Biochemist: A glutamate on a target helix sits amid binder arginines, with a tryptophan alongside. The target is an addiction module antitoxin from Cyanobacteriota, or possibly one domain of it: MPNESPLVNIDLSPESKRNLRDLAKRYRNIRSDIEPVIEQIQVGDFIGDRISGLGEEYRIYKVRVKNSNIQKGKSGGYRLIYQVESPTSVLLLTIYSKSDQEDLTANDILDIINQV

The starting design is a 65-residue minibinder: MSEEELLEILREKRDILLQIPALIKEGPEENAERIRRLRARLRELDRRLAEGGRGPNETWRVDEQ

A model of the two together, with the target as the first chain:
């Protein structure tokens, strides 16, 4: 069976670029930790929990990503928030470590969207 | 780059991206070398797309802006 669906383009918001750069200074494996998530999104597998409270026009997901640079069994992995803009277009809105901050609210996410 | 070359790159990229999750599920340690090779190939394909003006999504790597 041929795979005929087009690949999904993934862009990063300015906040995502900054946060990824900053986290990479502390956690060397962050890119390899998020790589499987990126790979799944690229083939249209929009993994994660859809964030409610934003209205139906915003398809935004939160993915919990294991942080391989911290001790096993310890909470504090990454959270990756992304928006599905279309079936072939995704925007990474932000990434953060759970150890650095609490989860974002819907209003926090709308603020990020309005800055892009 | 030609349309034919572009379509071949995207087809190979898609095929690789479908293989990697299956290999991880089957046995990430046993398939580690295969996964590394496939990811290296993805990086090469993405580089070729970028050189041809069709680059999509390597911006998630901070050192490749």
């Amino acid at each position: 069976m041929p795979n005929e669906s087009p690949l999904v383009n993934i862009d990063l918001s300015p906040e995502s670029k900054r946060n990824l750069r900053d986290l990479a200074k502390r956690y060397r494996n962050i890119r390899s930790d998020i790589e499987p998530v990126i790979e799944q999104i690229q083939v249209g597998d929009f993994i994660g929990d859809r964030i409610s409270g934003l209205g139906e026009e915003y398809r935004i997901y939160k993915v919990r990503v294991k942080n391989s640079n911290i001790q096993k069994g310890k909470s504090g992995g990454y959270r990756l928030i992304y928006q599905v803009e279309s079936p072939t277009s995704v925007l990474l809105l932000t990434i953060y470590s759970k150890s650095d901050q609490e989860d974002l609210t819907a209003n926090d996410i709308l603020d990020i969207i309005n800055q892009v | 780059m030609s349309e034919e070359e572009l379509l071949e790159i995207l087809r190979e990229k898609r095929d690789i991206l479908l293989q990697i999750p299956a290999l991880i599920k089957e046995g990430p340690e046993e398939n580690a070398e295969r996964i590394r090779r496939l990811r290296a190939r993805l990086r090469e394909l993405d580089r070729r797309l970028a050189e041809g003006g069709r680059g999509p999504n390597e911006t998630w790597r901070v050192d490749e802006q």

Structural biologist: That glutamate is target Glu35. All structures, and all verdicts on whether binding rises, falls or holds, are computed rather than measured. Each variant is compared with the reference, the best design so far.

Biochemist: In the binder's first helix, Arg14 hydrogen-bonds to the target backbone at Asn3 and Ser5, Leu18 touches target Val43, and Ile20 touches target Glu39. Do R14K, L18I and I20M together damage the interface?

Structural biologist: Yes, predicted binding suffers, and no reliable pose emerges. Lysine may not reproduce arginine's hydrogen bonds, but no substitution is isolated.

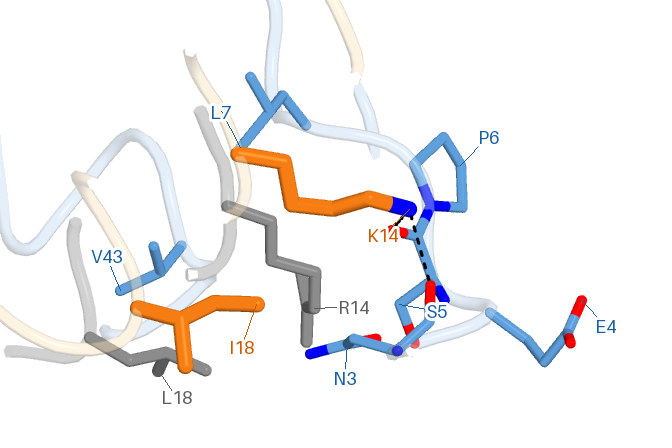
R14K and L18I near target Asn3, Ser5 and Val43, with old side chains gray, new ones orange and target residues blue. Here and below, any dashes link polar atoms that lie close in one sampled model; some don't hold up in repeat predictions, and the text doesn't count them.

Biochemist: Binder Pro56, in a loop, grazes target Asn9. Does P56F loosen the hold?

Structural biologist: Yes, the modelled hold is much reduced. The binder's placement becomes uncertain, so contacts cannot explain why.

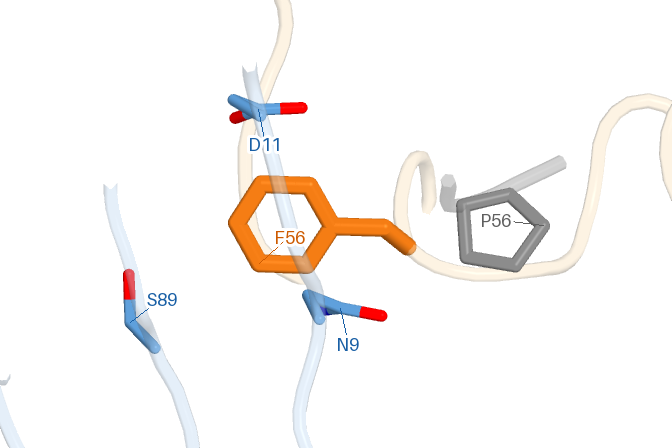
P56F, overlaid on the earlier pose, near target Asn9 and Asp11.

Biochemist: Binder Lys13 rests on target Leu7, while the binder's loop residue Arg54 has no lasting contact. Are K13M and R54Y likely to be harmful?

Structural biologist: Yes, they are predicted to be harmful. Without a dependable pose, the cause stays open.

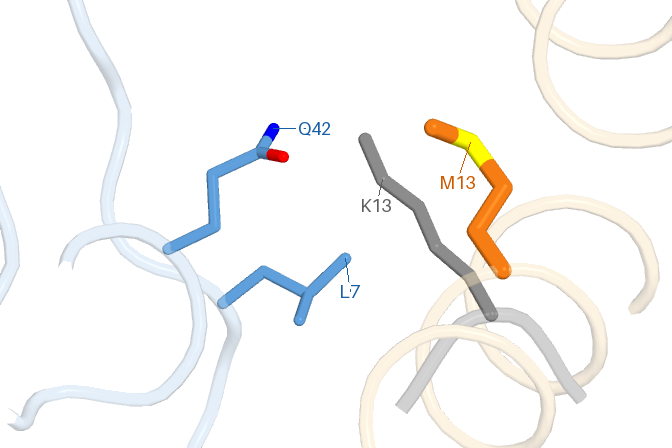
K13M near target Leu7 and Gln42.

Biochemist: R14V and L18V alter the binder residues facing target Leu7 and Val43, and I24R replaces one that brushes target Pro36. Do they damage the interface?

Structural biologist: Yes, computed binding suffers badly, with no settled pose. Valine lacks arginine's hydrogen-bonding group and is a poor helix former, either of which may contribute.

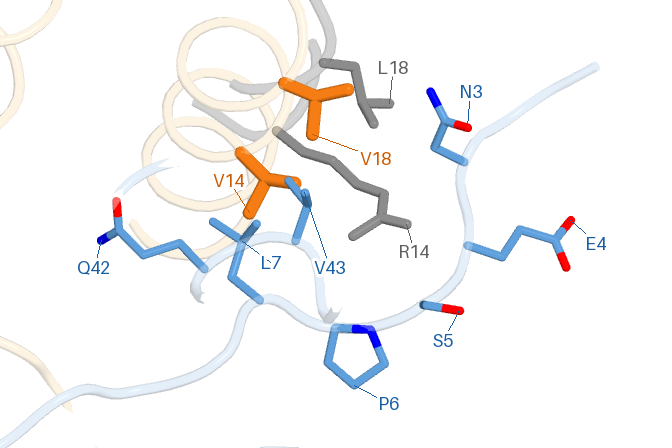
R14V and L18V, overlaid on the earlier pose, near target Ser5, Leu7 and Val43.

Biochemist: Thr59, in the binder's third helix, lightly touches target Leu12 and Lys17. Does T59F reduce the hold?

Structural biologist: Yes, the predicted hold weakens, and the pose is uncertain. Perhaps this reference does not position the helix to accommodate a ring.

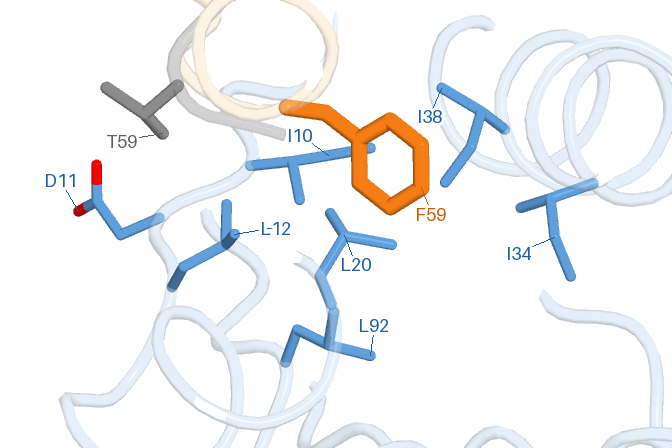
T59F near target Leu12, Leu20, Ile34 and Ile38.

Biochemist: Binder Leu10, in the first helix, just reaches target Leu7. Is L10E harmful?

Structural biologist: No, it is predicted to be about neutral. Glutamate keeps that marginal contact, suggesting the leucine adds little there. The reference stays.

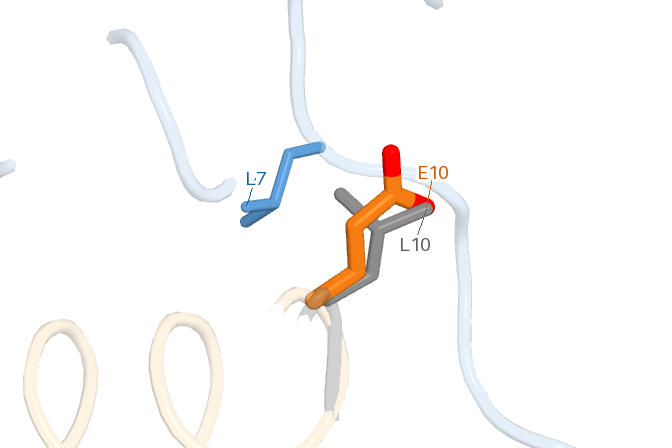
L10E beside target Leu7.

Biochemist: Arg39, in the binder's second helix, forms salt bridges with target Glu35 and Glu39. Does R39Y damage the interface when joined by L18F and I20R, at the contacts with target Val43 and Glu39?

Structural biologist: Yes, modelled binding suffers greatly, and no convincing pose remains. Lost charge pairing is a plausible cause, though the other substitutions confound it.

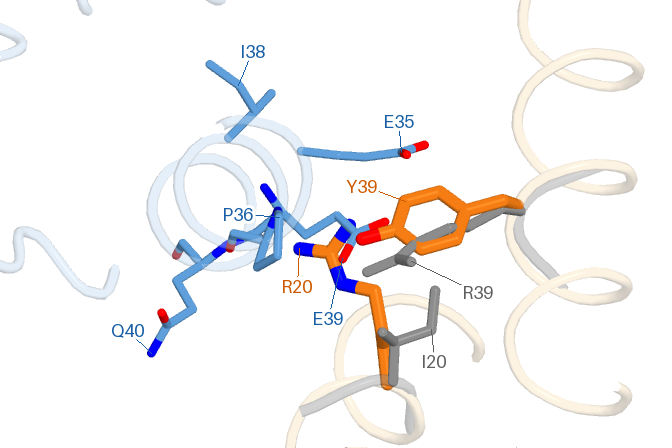
R39Y and I20R, overlaid on the earlier pose, near target Glu35 and Glu39.

Biochemist: Binder Val62 leans on target Arg31 from the third helix. Does V62M weaken the hold?

Structural biologist: No, the expected hold is about the same, and the reference stays. Methionine finds no steady partner, and binder Arg14 stops packing against target Asn3, so those contacts seem dispensable.

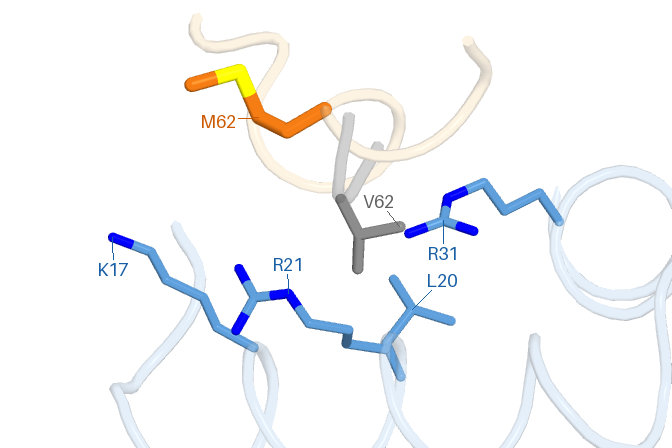
V62M near target Lys17, Leu20 and Arg31.

Biochemist: Is R39W alone harmful, replacing the arginine paired with target Glu35 and Glu39?

Structural biologist: Yes, it is predicted to be very harmful, leaving no trustworthy pose. This isolates the position: an uncharged ring probably cannot replace a flexible, positive side chain between carboxylates.

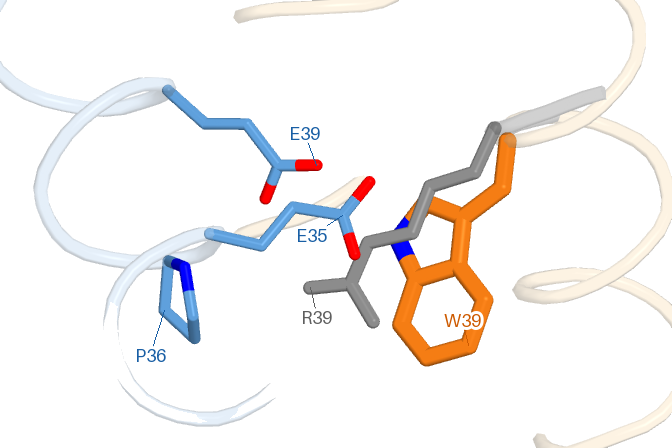
R39W, overlaid on the earlier pose, near target Glu35, Pro36 and Glu39.

Biochemist: R39Y changes that same arginine, and P56T the proline skimming target Asn9. Does the pair damage the interface?

Structural biologist: Yes, predicted binding drops steeply, and the placement is unresolved. That fits a need for the arginine, although P56T may contribute.

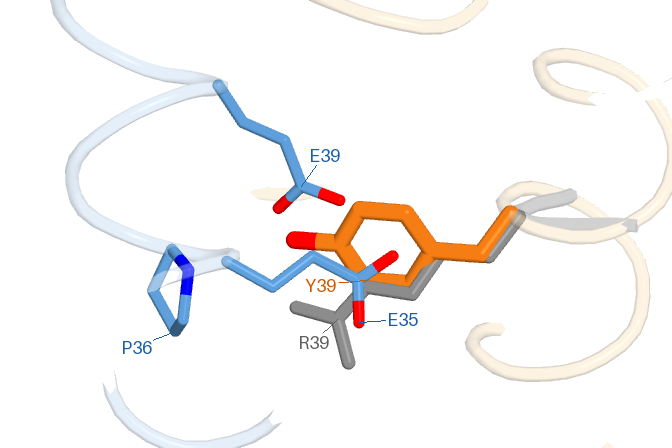
R39Y, overlaid on the earlier pose, near target Glu35 and Glu39.

Biochemist: Binder Ile20 touches target Glu39, while binder Arg39 and Arg61 pair with target Glu35. Do I20F, R39P and R61E reduce the hold?

Structural biologist: Yes, the computed hold is far weaker, with no clear pose. Proline can disrupt a helix and glutamate could repel this acidic patch, but their effects cannot be separated.

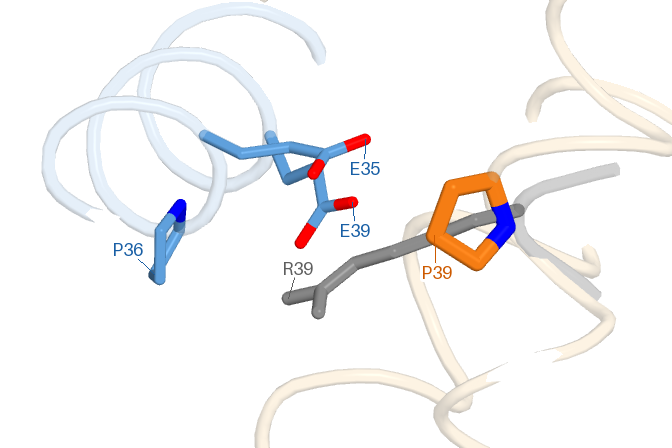
R39P, overlaid on the earlier pose, near target Glu35, Pro36 and Glu39.

Biochemist: In the binder's third helix, Trp60 lies against target Leu12, Ile34, Glu35 and Ile38, while Asp63 hardly reaches target Arg31. Are W60Y and D63F harmful?

Structural biologist: No, they are predicted to be highly beneficial, and both enter the reference. Binder Tyr60 only grazes target Arg31, but binder Phe63 nestles among target Leu20, Ile30, Arg31 and Ile34. Binder Lys13 gains a hydrogen bond to target Gln42, binder Arg43 meets target Arg31 despite their like charges, and binder Arg61 loses its salt bridge. Covering that hydrophobic patch with a ring may drive the gain, though neither substitution appears alone.

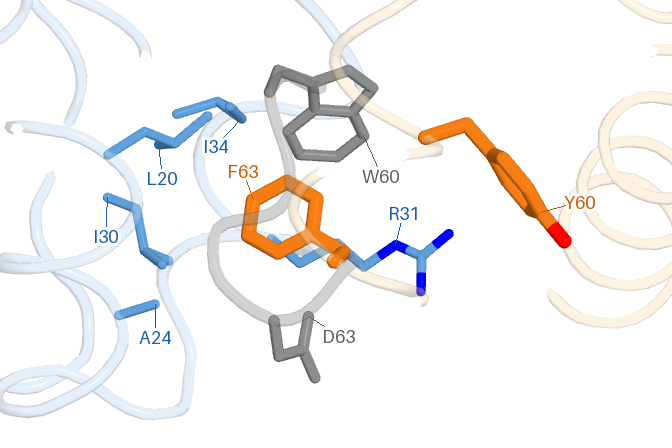
W60Y and D63F, with the old binder overlaid on the new pose, near target Leu20, Ile30, Arg31 and Ile34.

Biochemist: Binder Glu58 now has a backbone hydrogen bond with target Ile10 and touches target Asp11, while binder Thr59 contacts target Ile38. Do E58D and T59F damage the interface?

Structural biologist: Yes, modelled binding suffers severely. Binder Asp58 keeps the backbone bond and stays near the negative charge of target Asp11, but no longer packs there. Binder Phe59 reaches target Leu20, Arg31, Ile34 and Ile38. Target Glu35 gains a hydrogen bond from binder Tyr60 but loses its bridge to binder Arg43. The shorter acid may fit poorly; added contacts evidently guarantee nothing.

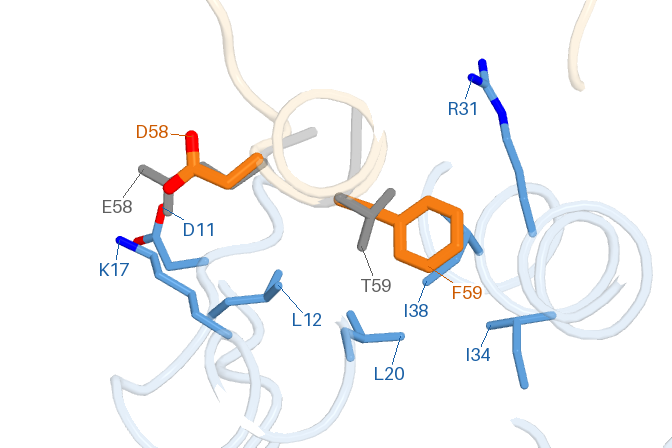
E58D and T59F near target Asp11, Leu20, Ile34 and Ile38.

Biochemist: Binder Leu10 still only brushes target Leu7. Does L10E loosen this reference's hold?

Structural biologist: No, the predicted hold becomes firmer, and L10E is carried forward. Its contact stays faint, and binder Pro56 stops resting on target Asn9. Those contacts do not explain the gain.

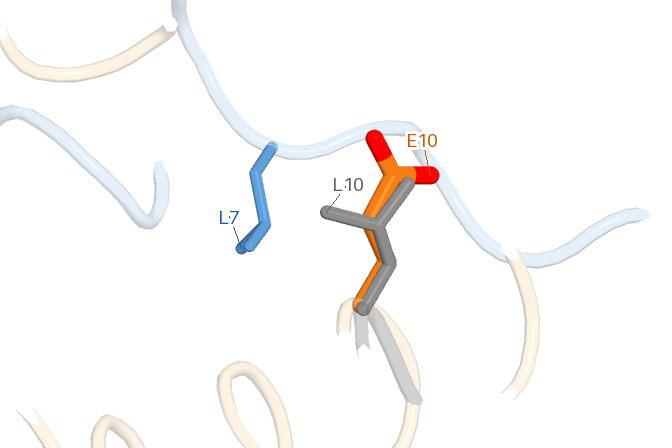
L10E next to target Leu7.

Biochemist: Binder Arg43 bridges to target Glu35 beside target Arg31, and binder Asn57 touches target Gln42 from the loop. Are R43E and N57Y harmful?

Structural biologist: Yes, they are expected to be very harmful. Binder Glu43 pairs with target Arg31, binder Tyr57 meets target Asn9, and binder Glu58 pairs with target Lys17. However, the backbone hydrogen bonds to target Ile10 vanish, as does the bond from binder Lys13 to target Gln42. Those losses probably outweigh the new salt bridges.

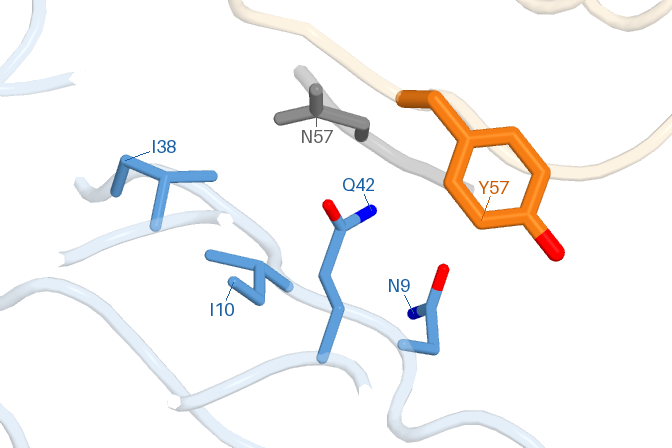
N57Y near target Asn9, Ile10 and Gln42.

Biochemist: Binder Ser2, near the chain's start, has no stable target contact. Does S2T damage the interface?

Structural biologist: No, predicted binding holds, and the reference stays. Threonine is equally unengaged, which may be why. Elsewhere, binder Glu64 picks up target Arg31 while binder Asn57 releases target Gln42.

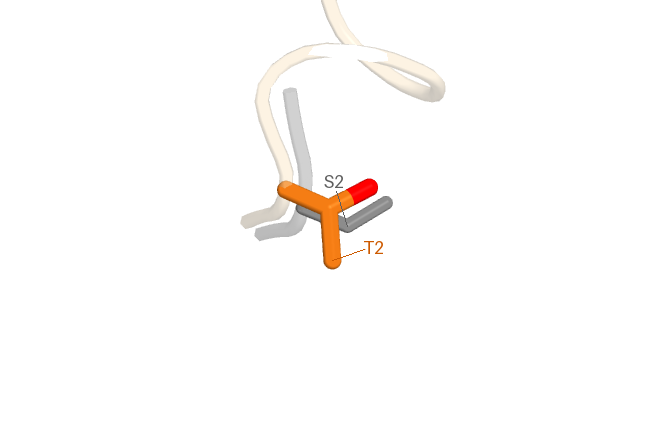
S2T, with no target residue close enough to draw.

Biochemist: Binder Arg54 has no steady partner, binder Pro56 bonds through its backbone to target Ile10, and binder Thr59 touches target Ile38. Do R54Y, P56F and T59F reduce the hold?

Structural biologist: No, the computed hold becomes firmer, and all three join the reference. Binder Tyr54 stays free, Phe56 keeps the backbone bond, and Phe59 spreads across target Leu20, Arg31, Ile34 and Ile38. Binder Asn57 gains contact with target Ile10, and binder Tyr60 hydrogen-bonds to target Glu35, while binder Arg43 loses its salt bridge and binder Phe63 leaves target Ile34. Fuller hydrophobic packing may help, but each substitution also appears in an earlier, poorer variant, so context seems to matter.

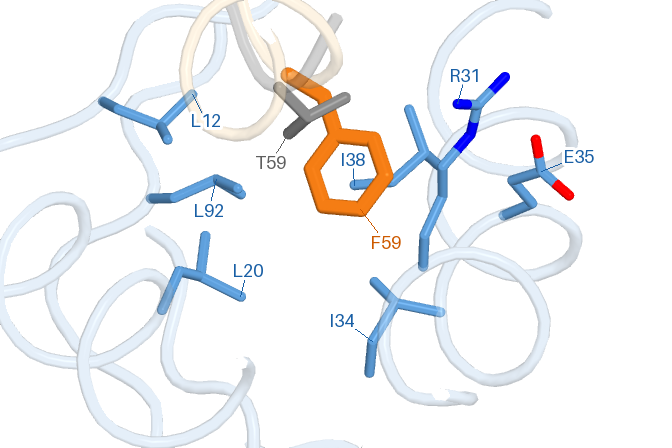
T59F near target Leu20, Arg31, Ile34 and Ile38.

Biochemist: Binder Leu17 sits against target Glu39, Gln42 and Val43, and binder Tyr60 against target Arg31 and Glu35. Are L17I and Y60R harmful?

Structural biologist: Yes, they are predicted to be very harmful, with no credible pose. Isoleucine's branching may spoil the fit, or arginine may repel target Arg31.

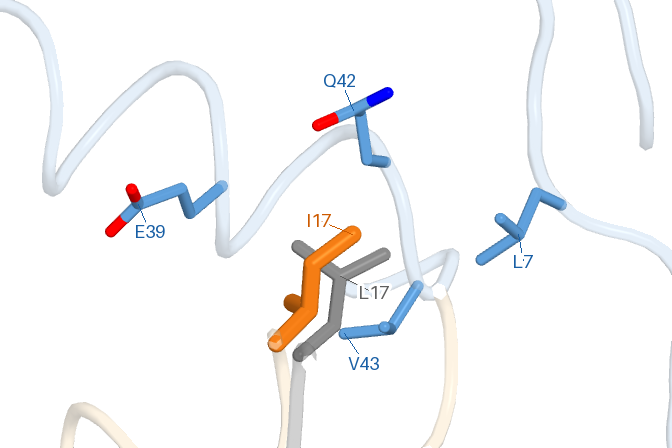
L17I near target Leu7, Glu39, Gln42 and Val43.

Biochemist: Does F59Q damage the interface, replacing the ring against target Leu20, Arg31, Ile34 and Ile38?

Structural biologist: Yes, modelled binding suffers heavily. Glutamine touches target Leu12 instead. Binder Arg43 regains its bridge to target Glu35, but binder Phe56 loses its backbone bond and binder Asn57 its packing. In this reference, the ring probably both fills the hydrophobic patch and steadies the neighboring loop.

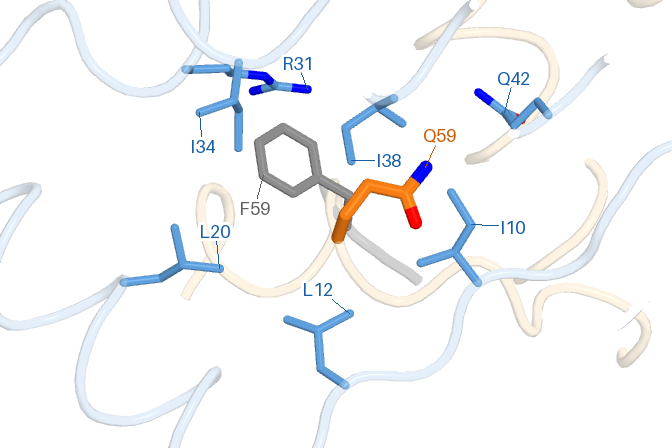
F59Q near target Leu12, Leu20, Ile34 and Ile38.

Biochemist: Which design is best overall?

Structural biologist: The one carrying L10E, R54Y, P56F, T59F, W60Y and D63F, with a confidently modelled interface and far better predicted binding than the start: MSEEELLEIEREKRDILLQIPALIKEGPEENAERIRRLRARLRELDRRLAEGGYGFNEFYRVFEQ

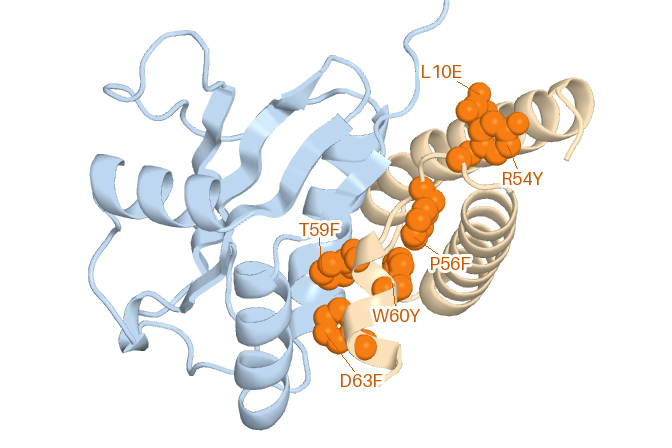
The final complex, with the target pale blue, the binder pale orange and side chains that differ from the start as orange spheres.

Biochemist: What does this target want from a binder?

Structural biologist: The predictions favor hydrophobic rings at binder positions 59 and 63, over target Leu20, Ile30, Arg31, Ile34 and Ile38, although Phe59 is favored only in a suitable context. They favor binder Arg39 between target Glu35 and Glu39, with binder Tyr60 hydrogen-bonding to that same Glu35.

The favored design also keeps backbone bonds from binder positions 56 and 58 to target Ile10, and pairs binder Glu58 with target Lys17. Its first helix places aliphatic Leu17 and Ile20 against target Glu39, with positive Lys13 and Arg14 reaching target Gln42 and Glu4, respectively.

The predictions disfavor aromatics at binder position 39, glutamine in place of binder Phe59, and new salt bridges bought at the cost of backbone pairing.